# Side-chain substitutions in a minibinder against a bacterial DUF1508 domain-containing protein

An arginine in a loop of the target, a bacterial DUF1508 domain-containing protein, stood out for its positive charge at a site otherwise rich in proline and valine. A two-helix, 68-residue minibinder was modelled against this site. All structures and outcomes described here came from computation, and none was measured experimentally.

Target sequence: MAKFVVKKTSTGFKFDLKAGNGETIATSEVYSTEKSCLNGVESVKVNAPIANYEDLTEEPVKPAVNPKFEMYEDKAGEFRFRLKARNGEIIATSEGYKAKASCLNGIESVRKNAPVATMESVL

Starting binder: EISFEEATRRFAEPFNPLSYRLVELLEKRRRGRASEGDEAEIAALNRALDRLEGDIREYVRGYARSQQ

The predicted pose of the binder on its target:
Amino acid sequence: MAKFVVKKTSTGFKFDLKAGNGETIATSEVYSTEKSCLNGVESVKVNAPIANYEDLTEEPVKPAVNPKFEMYEDKAGEFRFRLKARNGEIIATSEGYKAKASCLNGIESVRKNAPVATMESVL
Amino acid sequence: EISFEEATRRFAEPFNPLSYRLVELLEKRRRGRASEGDEAEIAALNRALDRLEGDIREYVRGYARSQQ
């Protein structure tokens, strides 16, 4: 069963979204308060299923409006996605994927799992 | 009785045109060319988008409950 894991860090609070197999498929930025972190979880649940998709690796890029998943290539040449809320805030990011298809699967995993994921606190 | 995927697509249908219009007006404002009418439209679009986001939130919460 997929779950959000909310944890405290040295500088604040963050969450991971874990798939049923335990794999982390998305993570948050560090929030200054627990409340803002929990609001971020809700934001991912609401935005992931309806977000548009923009592939920043295409040339020319086909722009999409927020909320959206943006796919991009990181400095190491791996593919990553980030989910942006309506206001442009990045509310979730992925690890690097070696193949674009794997990154696309990660995006779809977030869309399907976030709305129904349970909440686990390790605070 | 429509699928979760079909329902979320239907939420995006009215949302995206309003978002595109808002982006257009915000760019006009950034260039210093927004009229008072443009500012009023920006405010109205933000209110409409806030309402739609609330509707989406309620739908997603209801769907999540149905899966438990």

The binder's first helix placed F4 against target P49 and P115, T8 against P49 and I50, F15 against P67 and R86, and S19 and Y20 against V65, while N16 hydrogen-bonded to N52. On its second helix, D50 and E53 formed salt bridges with target R86, and R57 and R61 with E42. Binder I56, V60 and Y63 met target V46, P115 and V116, respectively. Each trial was compared with the template, the best design up to that point.

## 1. P17→V

With P17→V, predicted affinity rose sharply, and the variant became the template. Neither side chain made steady contact with the target, so contacts did not explain the gain. Proline lacks a backbone amide hydrogen, and replacing it may have regularized the first helix beside binder N16.

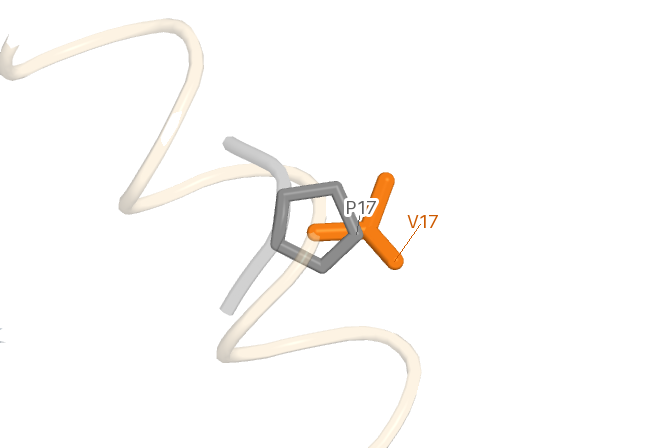
Binder P17→V, with the old side chain gray and the new one orange; target residues, blue in the close-ups, are too distant to appear here. Dashes in these pictures mark polar contacts in a single prediction; the text counts only contacts that most of the models share.

## 2. L26→E

L26→E left computed binding essentially unchanged, and the template was retained. This first-helix position stayed clear of the target as either leucine or glutamate, which probably explained its tolerance of a new charge.

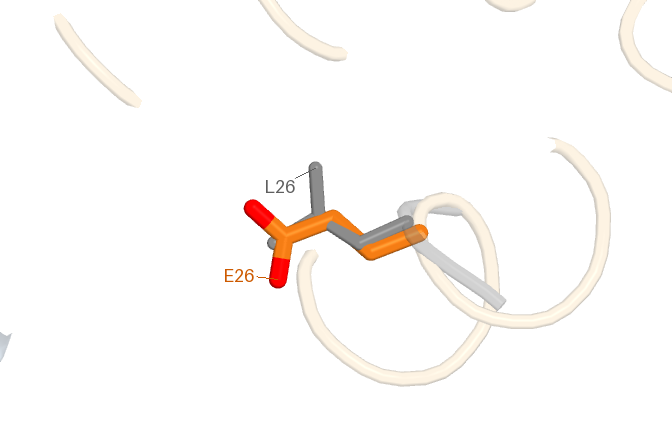
Binder L26→E, with no target residue near enough to draw.

## 3. F4→H/D50→P/E53→D

Predicted affinity fell steeply with F4→H/D50→P/E53→D, and the complex could not be modelled with confidence. In the template, F4 lay against target P49 and P115, while D50 and E53 paired with R86. Histidine is more polar than phenylalanine, proline removes a charge and disrupts helices, and aspartate is shorter than glutamate. Any of these could have contributed.

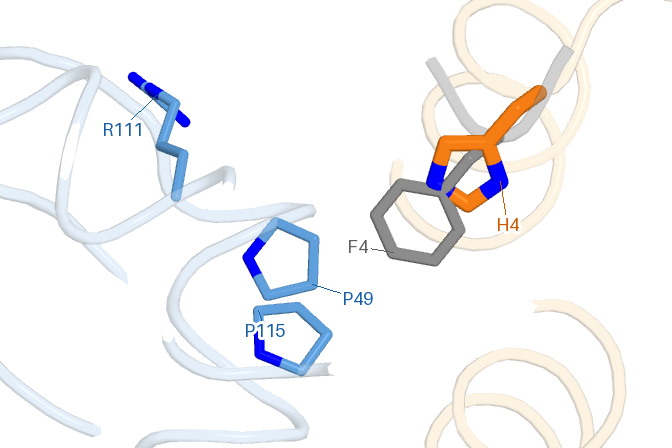
Binder F4→H, overlaid on the template's pose, with target P49, R111 and P115.

## 4. A40→R

After A40→R, computed binding held level, so the substitution was not adopted. Neither the alanine nor the much longer arginine engaged the target from this part of the second helix.

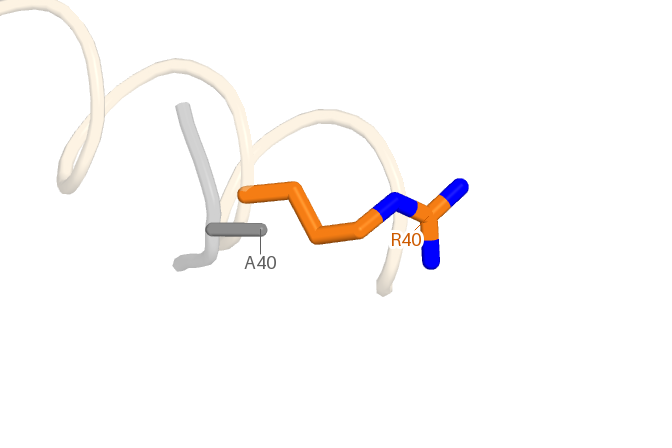
Binder A40→R, with no target residue in range.

## 5. V60→A

V60→A sent computed binding far down. The valine, on the second helix, had rested against target P115, whereas the alanine variant had no reliable docked arrangement. Removing two methyl groups probably left too little nonpolar surface to cover the proline ring.

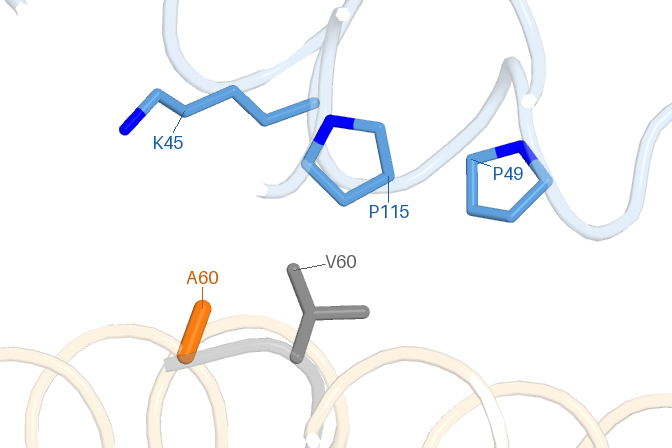
Binder V60→A near target K45, P49 and P115.

## 6. R57→V

The substitution R57→V caused a large fall in predicted affinity. Arginine had both touched target V46 and formed a salt bridge with E42; valine kept only the V46 contact. The loss suggested that this position benefited from a long, positive side chain, although valine's weaker preference for helices may also have mattered.

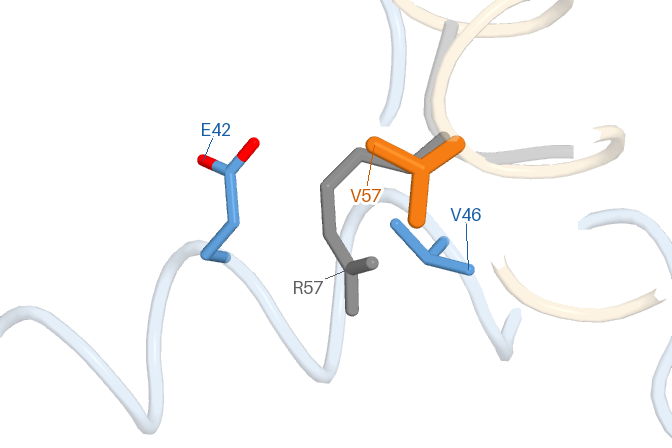
Binder R57→V beside target E42 and V46.

## 7. R65→E

R65→E made no appreciable difference to predicted affinity, and the template stood. Neither residue, near the end of the second helix, held a contact with the target. Binder V60 gained one with target K45, without evident benefit.

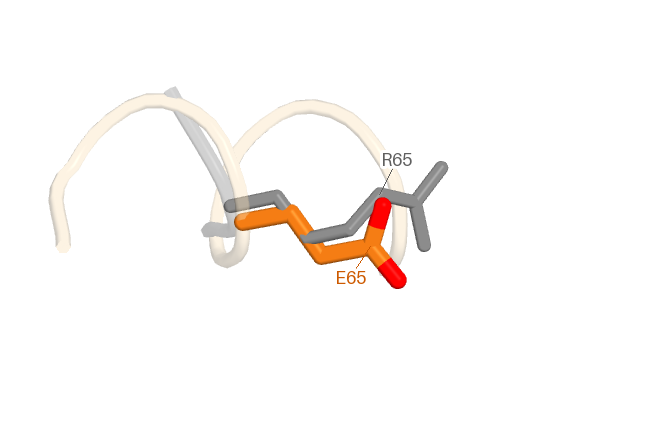
Binder R65→E, with no target residue close enough to show.

## 8. E53→D

Computed binding went down markedly with E53→D alone. Glutamate had lain along target R86 and formed a salt bridge with it, but aspartate made no lasting contact. Because the charge was preserved, the likely causes were shorter reach and aspartate's poorer fit to a helix.

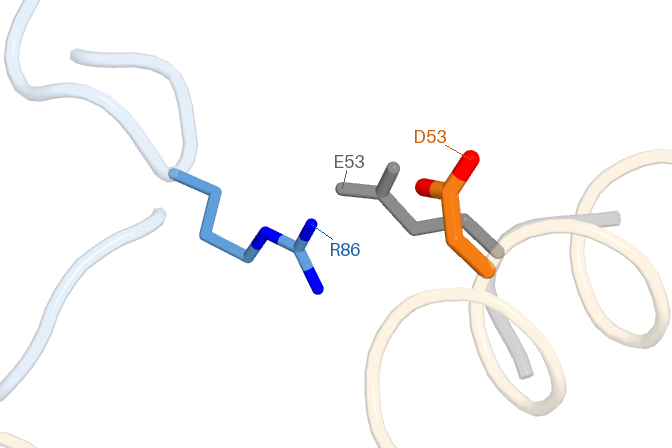
Binder E53→D and target R86.

## 9. F15→M/L26→E/A40→R

Computed binding went up with F15→M/L26→E/A40→R, and all three substitutions entered the template. Binder F15 had contacted target P67 and R86, whereas the flexible methionine settled against nonpolar I50. E26 and R40 remained away from the target. Since each had been neutral alone, methionine was the likeliest contributor, but it was not tested separately.

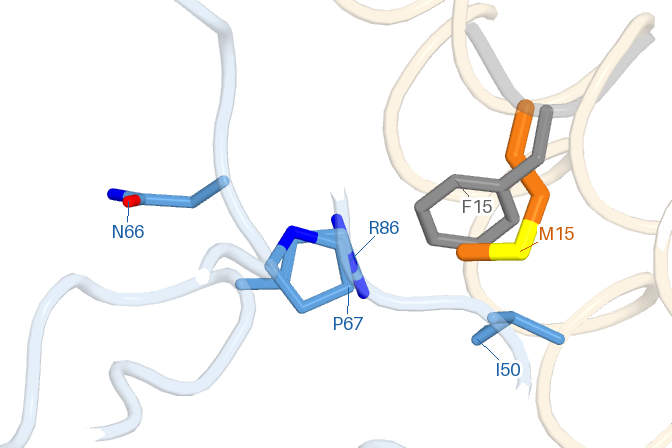
Binder F15→M among target I50, N66, P67 and R86.

## 10. E36→A

Predicted affinity stayed about the same after E36→A, which was not carried forward. This second-helix glutamate had no regular partner on the target, and neither did the alanine, so its charge appeared dispensable.

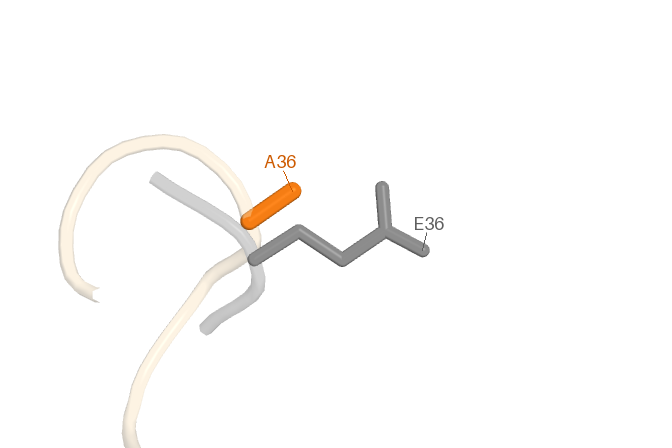
Binder E36→A, with no target residue nearby to draw.

## 11. V60→A

When V60→A was applied to the updated template, predicted affinity again fell heavily. The valine had still been in contact with target P115, and its truncation again left the binder's placement uncertain. The substitutions adopted in trial 9 evidently did not compensate.

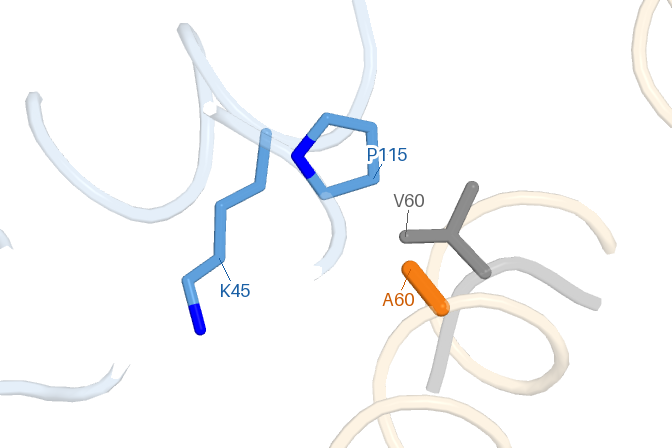
Binder V60→A with target K45 and P115.

## 12. T8→R/E53→D/R57→I

T8→R/E53→D/R57→I drove computed binding down substantially. Binder R8 kept threonine's contacts with target P49 and I50 and hydrogen-bonded to the P49 backbone, but brought positive charge close to target R111. D53 retained the R86 salt bridge this time, and I57 touched V46, as arginine had in this template.

Elsewhere, binder V60 gained target V46, while binder M15, L49 and I56 lost I50, R86 and V46, respectively. Charge repulsion and disturbed packing were both plausible causes, and the earlier cost of E53→D alone cautioned against blaming R8.

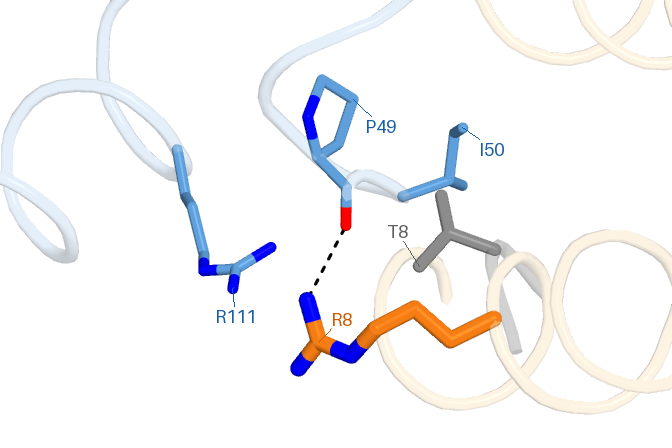
Binder T8→R near target P49, I50 and R111.

## 13. F4→L/Y20→F/D50→M

A pronounced fall in predicted affinity followed F4→L/Y20→F/D50→M. Binder L4 kept target P49 but exchanged P115 for R111 and K112. F20 lost the tyrosine's contact with V65, and uncharged M50 only grazed R86, with no salt bridge.

The binder also appeared to shift: its E1 and I2 reached target K112 and P115, while T8 left P49 and I50, and Q67 left V116. The cost could not be assigned to any one substitution.

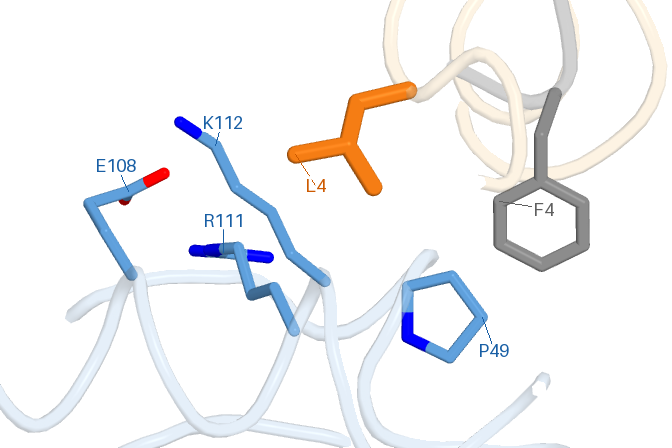
Binder F4→L, with the template overlaid on the new pose, near target P49, E108, R111 and K112.

## 14. A12→Y

With A12→Y, computed binding went down sharply, and no dependable model of the complex emerged. The alanine on the first helix had sat directly against target I50, probably in a space too tight for an aromatic ring.

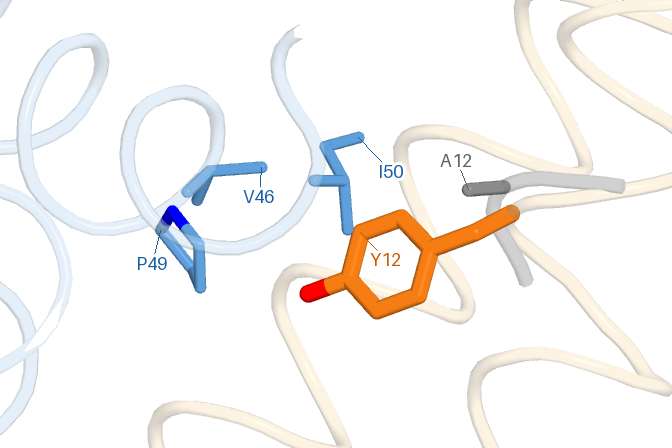
Binder A12→Y, overlaid on the template's pose, with target V46, P49 and I50.

## 15. F4→W/N16→H/V23→I

Predicted affinity fell considerably for F4→W/N16→H/V23→I. Binder W4 still met target P49 and P115, H16 kept the hydrogen bond to N52 and added packing against it, and I23 brushed V65 as lightly as valine had. However, binder T8 lost target P49, and M15 lost I50. The larger side chains may together have displaced the first helix.

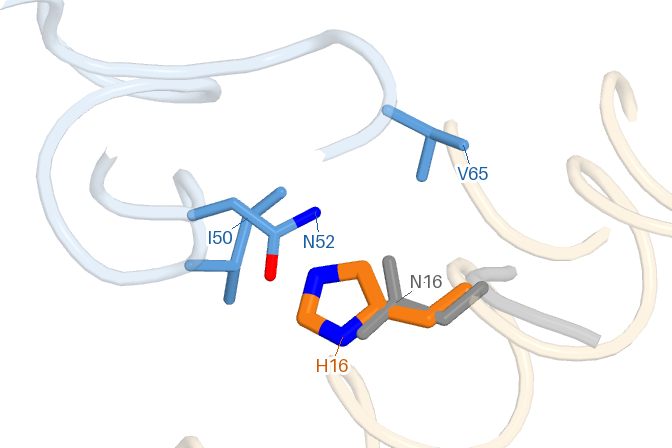
Binder N16→H with target I50, N52 and V65.

## 16. N16→L/V23→Y/A64→F

N16→L/V23→Y/A64→F brought computed binding down by a wide margin. Leucine could not reproduce the asparagine's hydrogen bond to target N52. Binder Y23 pressed more fully against V65, and F64 lay against V116, A117 and T118, where alanine had only skimmed P115 and V116. Meanwhile, binder T8 lost target I50, and Q67 lost V116. The added aromatic surface apparently did not offset these losses, though the individual effects were unresolved.

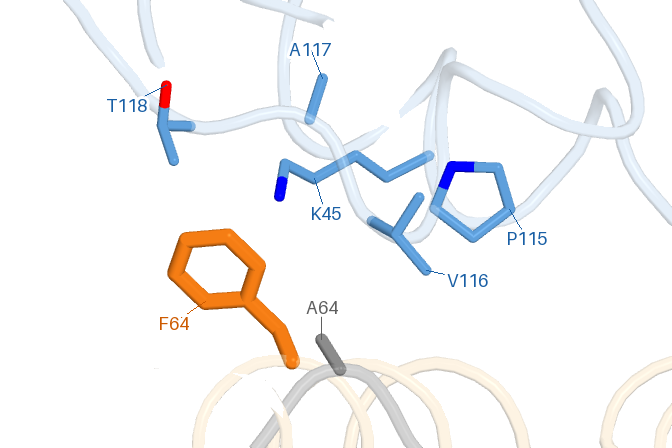
Binder A64→F near target K45, P115, V116, A117 and T118.

## 17. P14→R

Predicted affinity rose with P14→R, and the substitution was kept. Neither residue engaged the target directly, but neighbouring binder M15 moved from target I50 to P67. As in trial 1, removing a proline may have improved the geometry of the first helix, an inference the contacts alone could not establish.

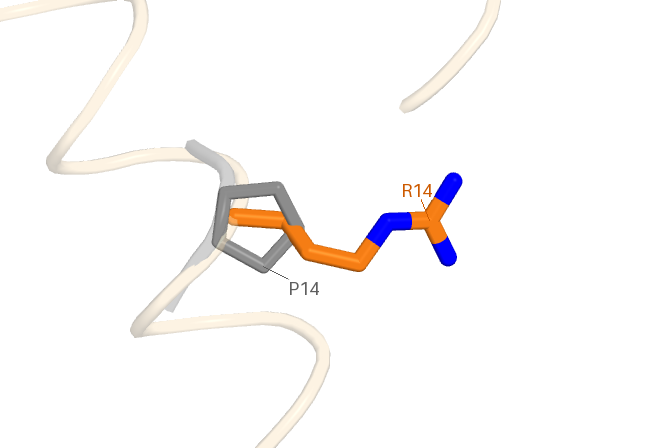
Binder P14→R, with no target residue within drawing distance.

## The final design and the preferences of the site

The best design overall carried P14→R/F15→M/P17→V/L26→E/A40→R. Its interface was modelled with confidence, and its predicted affinity was far above that of the starting binder.

Final binder: EISFEEATRRFAERMNVLSYRLVELEEKRRRGRASEGDEREIAALNRALDRLEGDIREYVRGYARSQQ

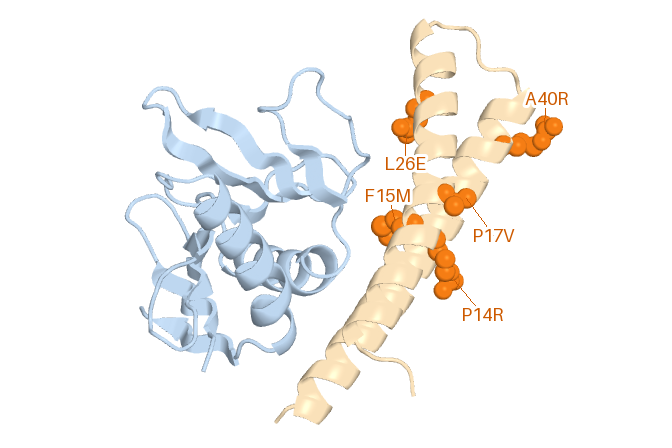
The final complex, with the target pale blue, the binder pale orange and the side chains that differ from the start as orange spheres.

The predictions favored a closely fitted nonpolar surface flanked by charged residues. The clearest preferences, each supported by a single substitution, were at binder positions 12, 53, 57 and 60: a small alanine against target I50, a glutamate reaching R86, an arginine beside E42 and V46, and a valine covering P115. R57 touched E42 without a salt bridge in the final model, so its length may have counted as well as its charge.

Binder F4 against target P49 and P115, T8 against P49 and I50, M15 against P67, N16 bonded to N52, Y20 against V65 and D50 paired with R86 were changed only in combinations, so their individual importance was less certain. Binder I56, R61 and Y63 also remained at the interface but were never varied.

The predictions further favored replacing the first-helix prolines at 14 and 17, and tolerated changes of charge at 26, 36, 40 and 65. They disfavored shortening the side chain at 53, 57 or 60 and placing a bulky one at 12.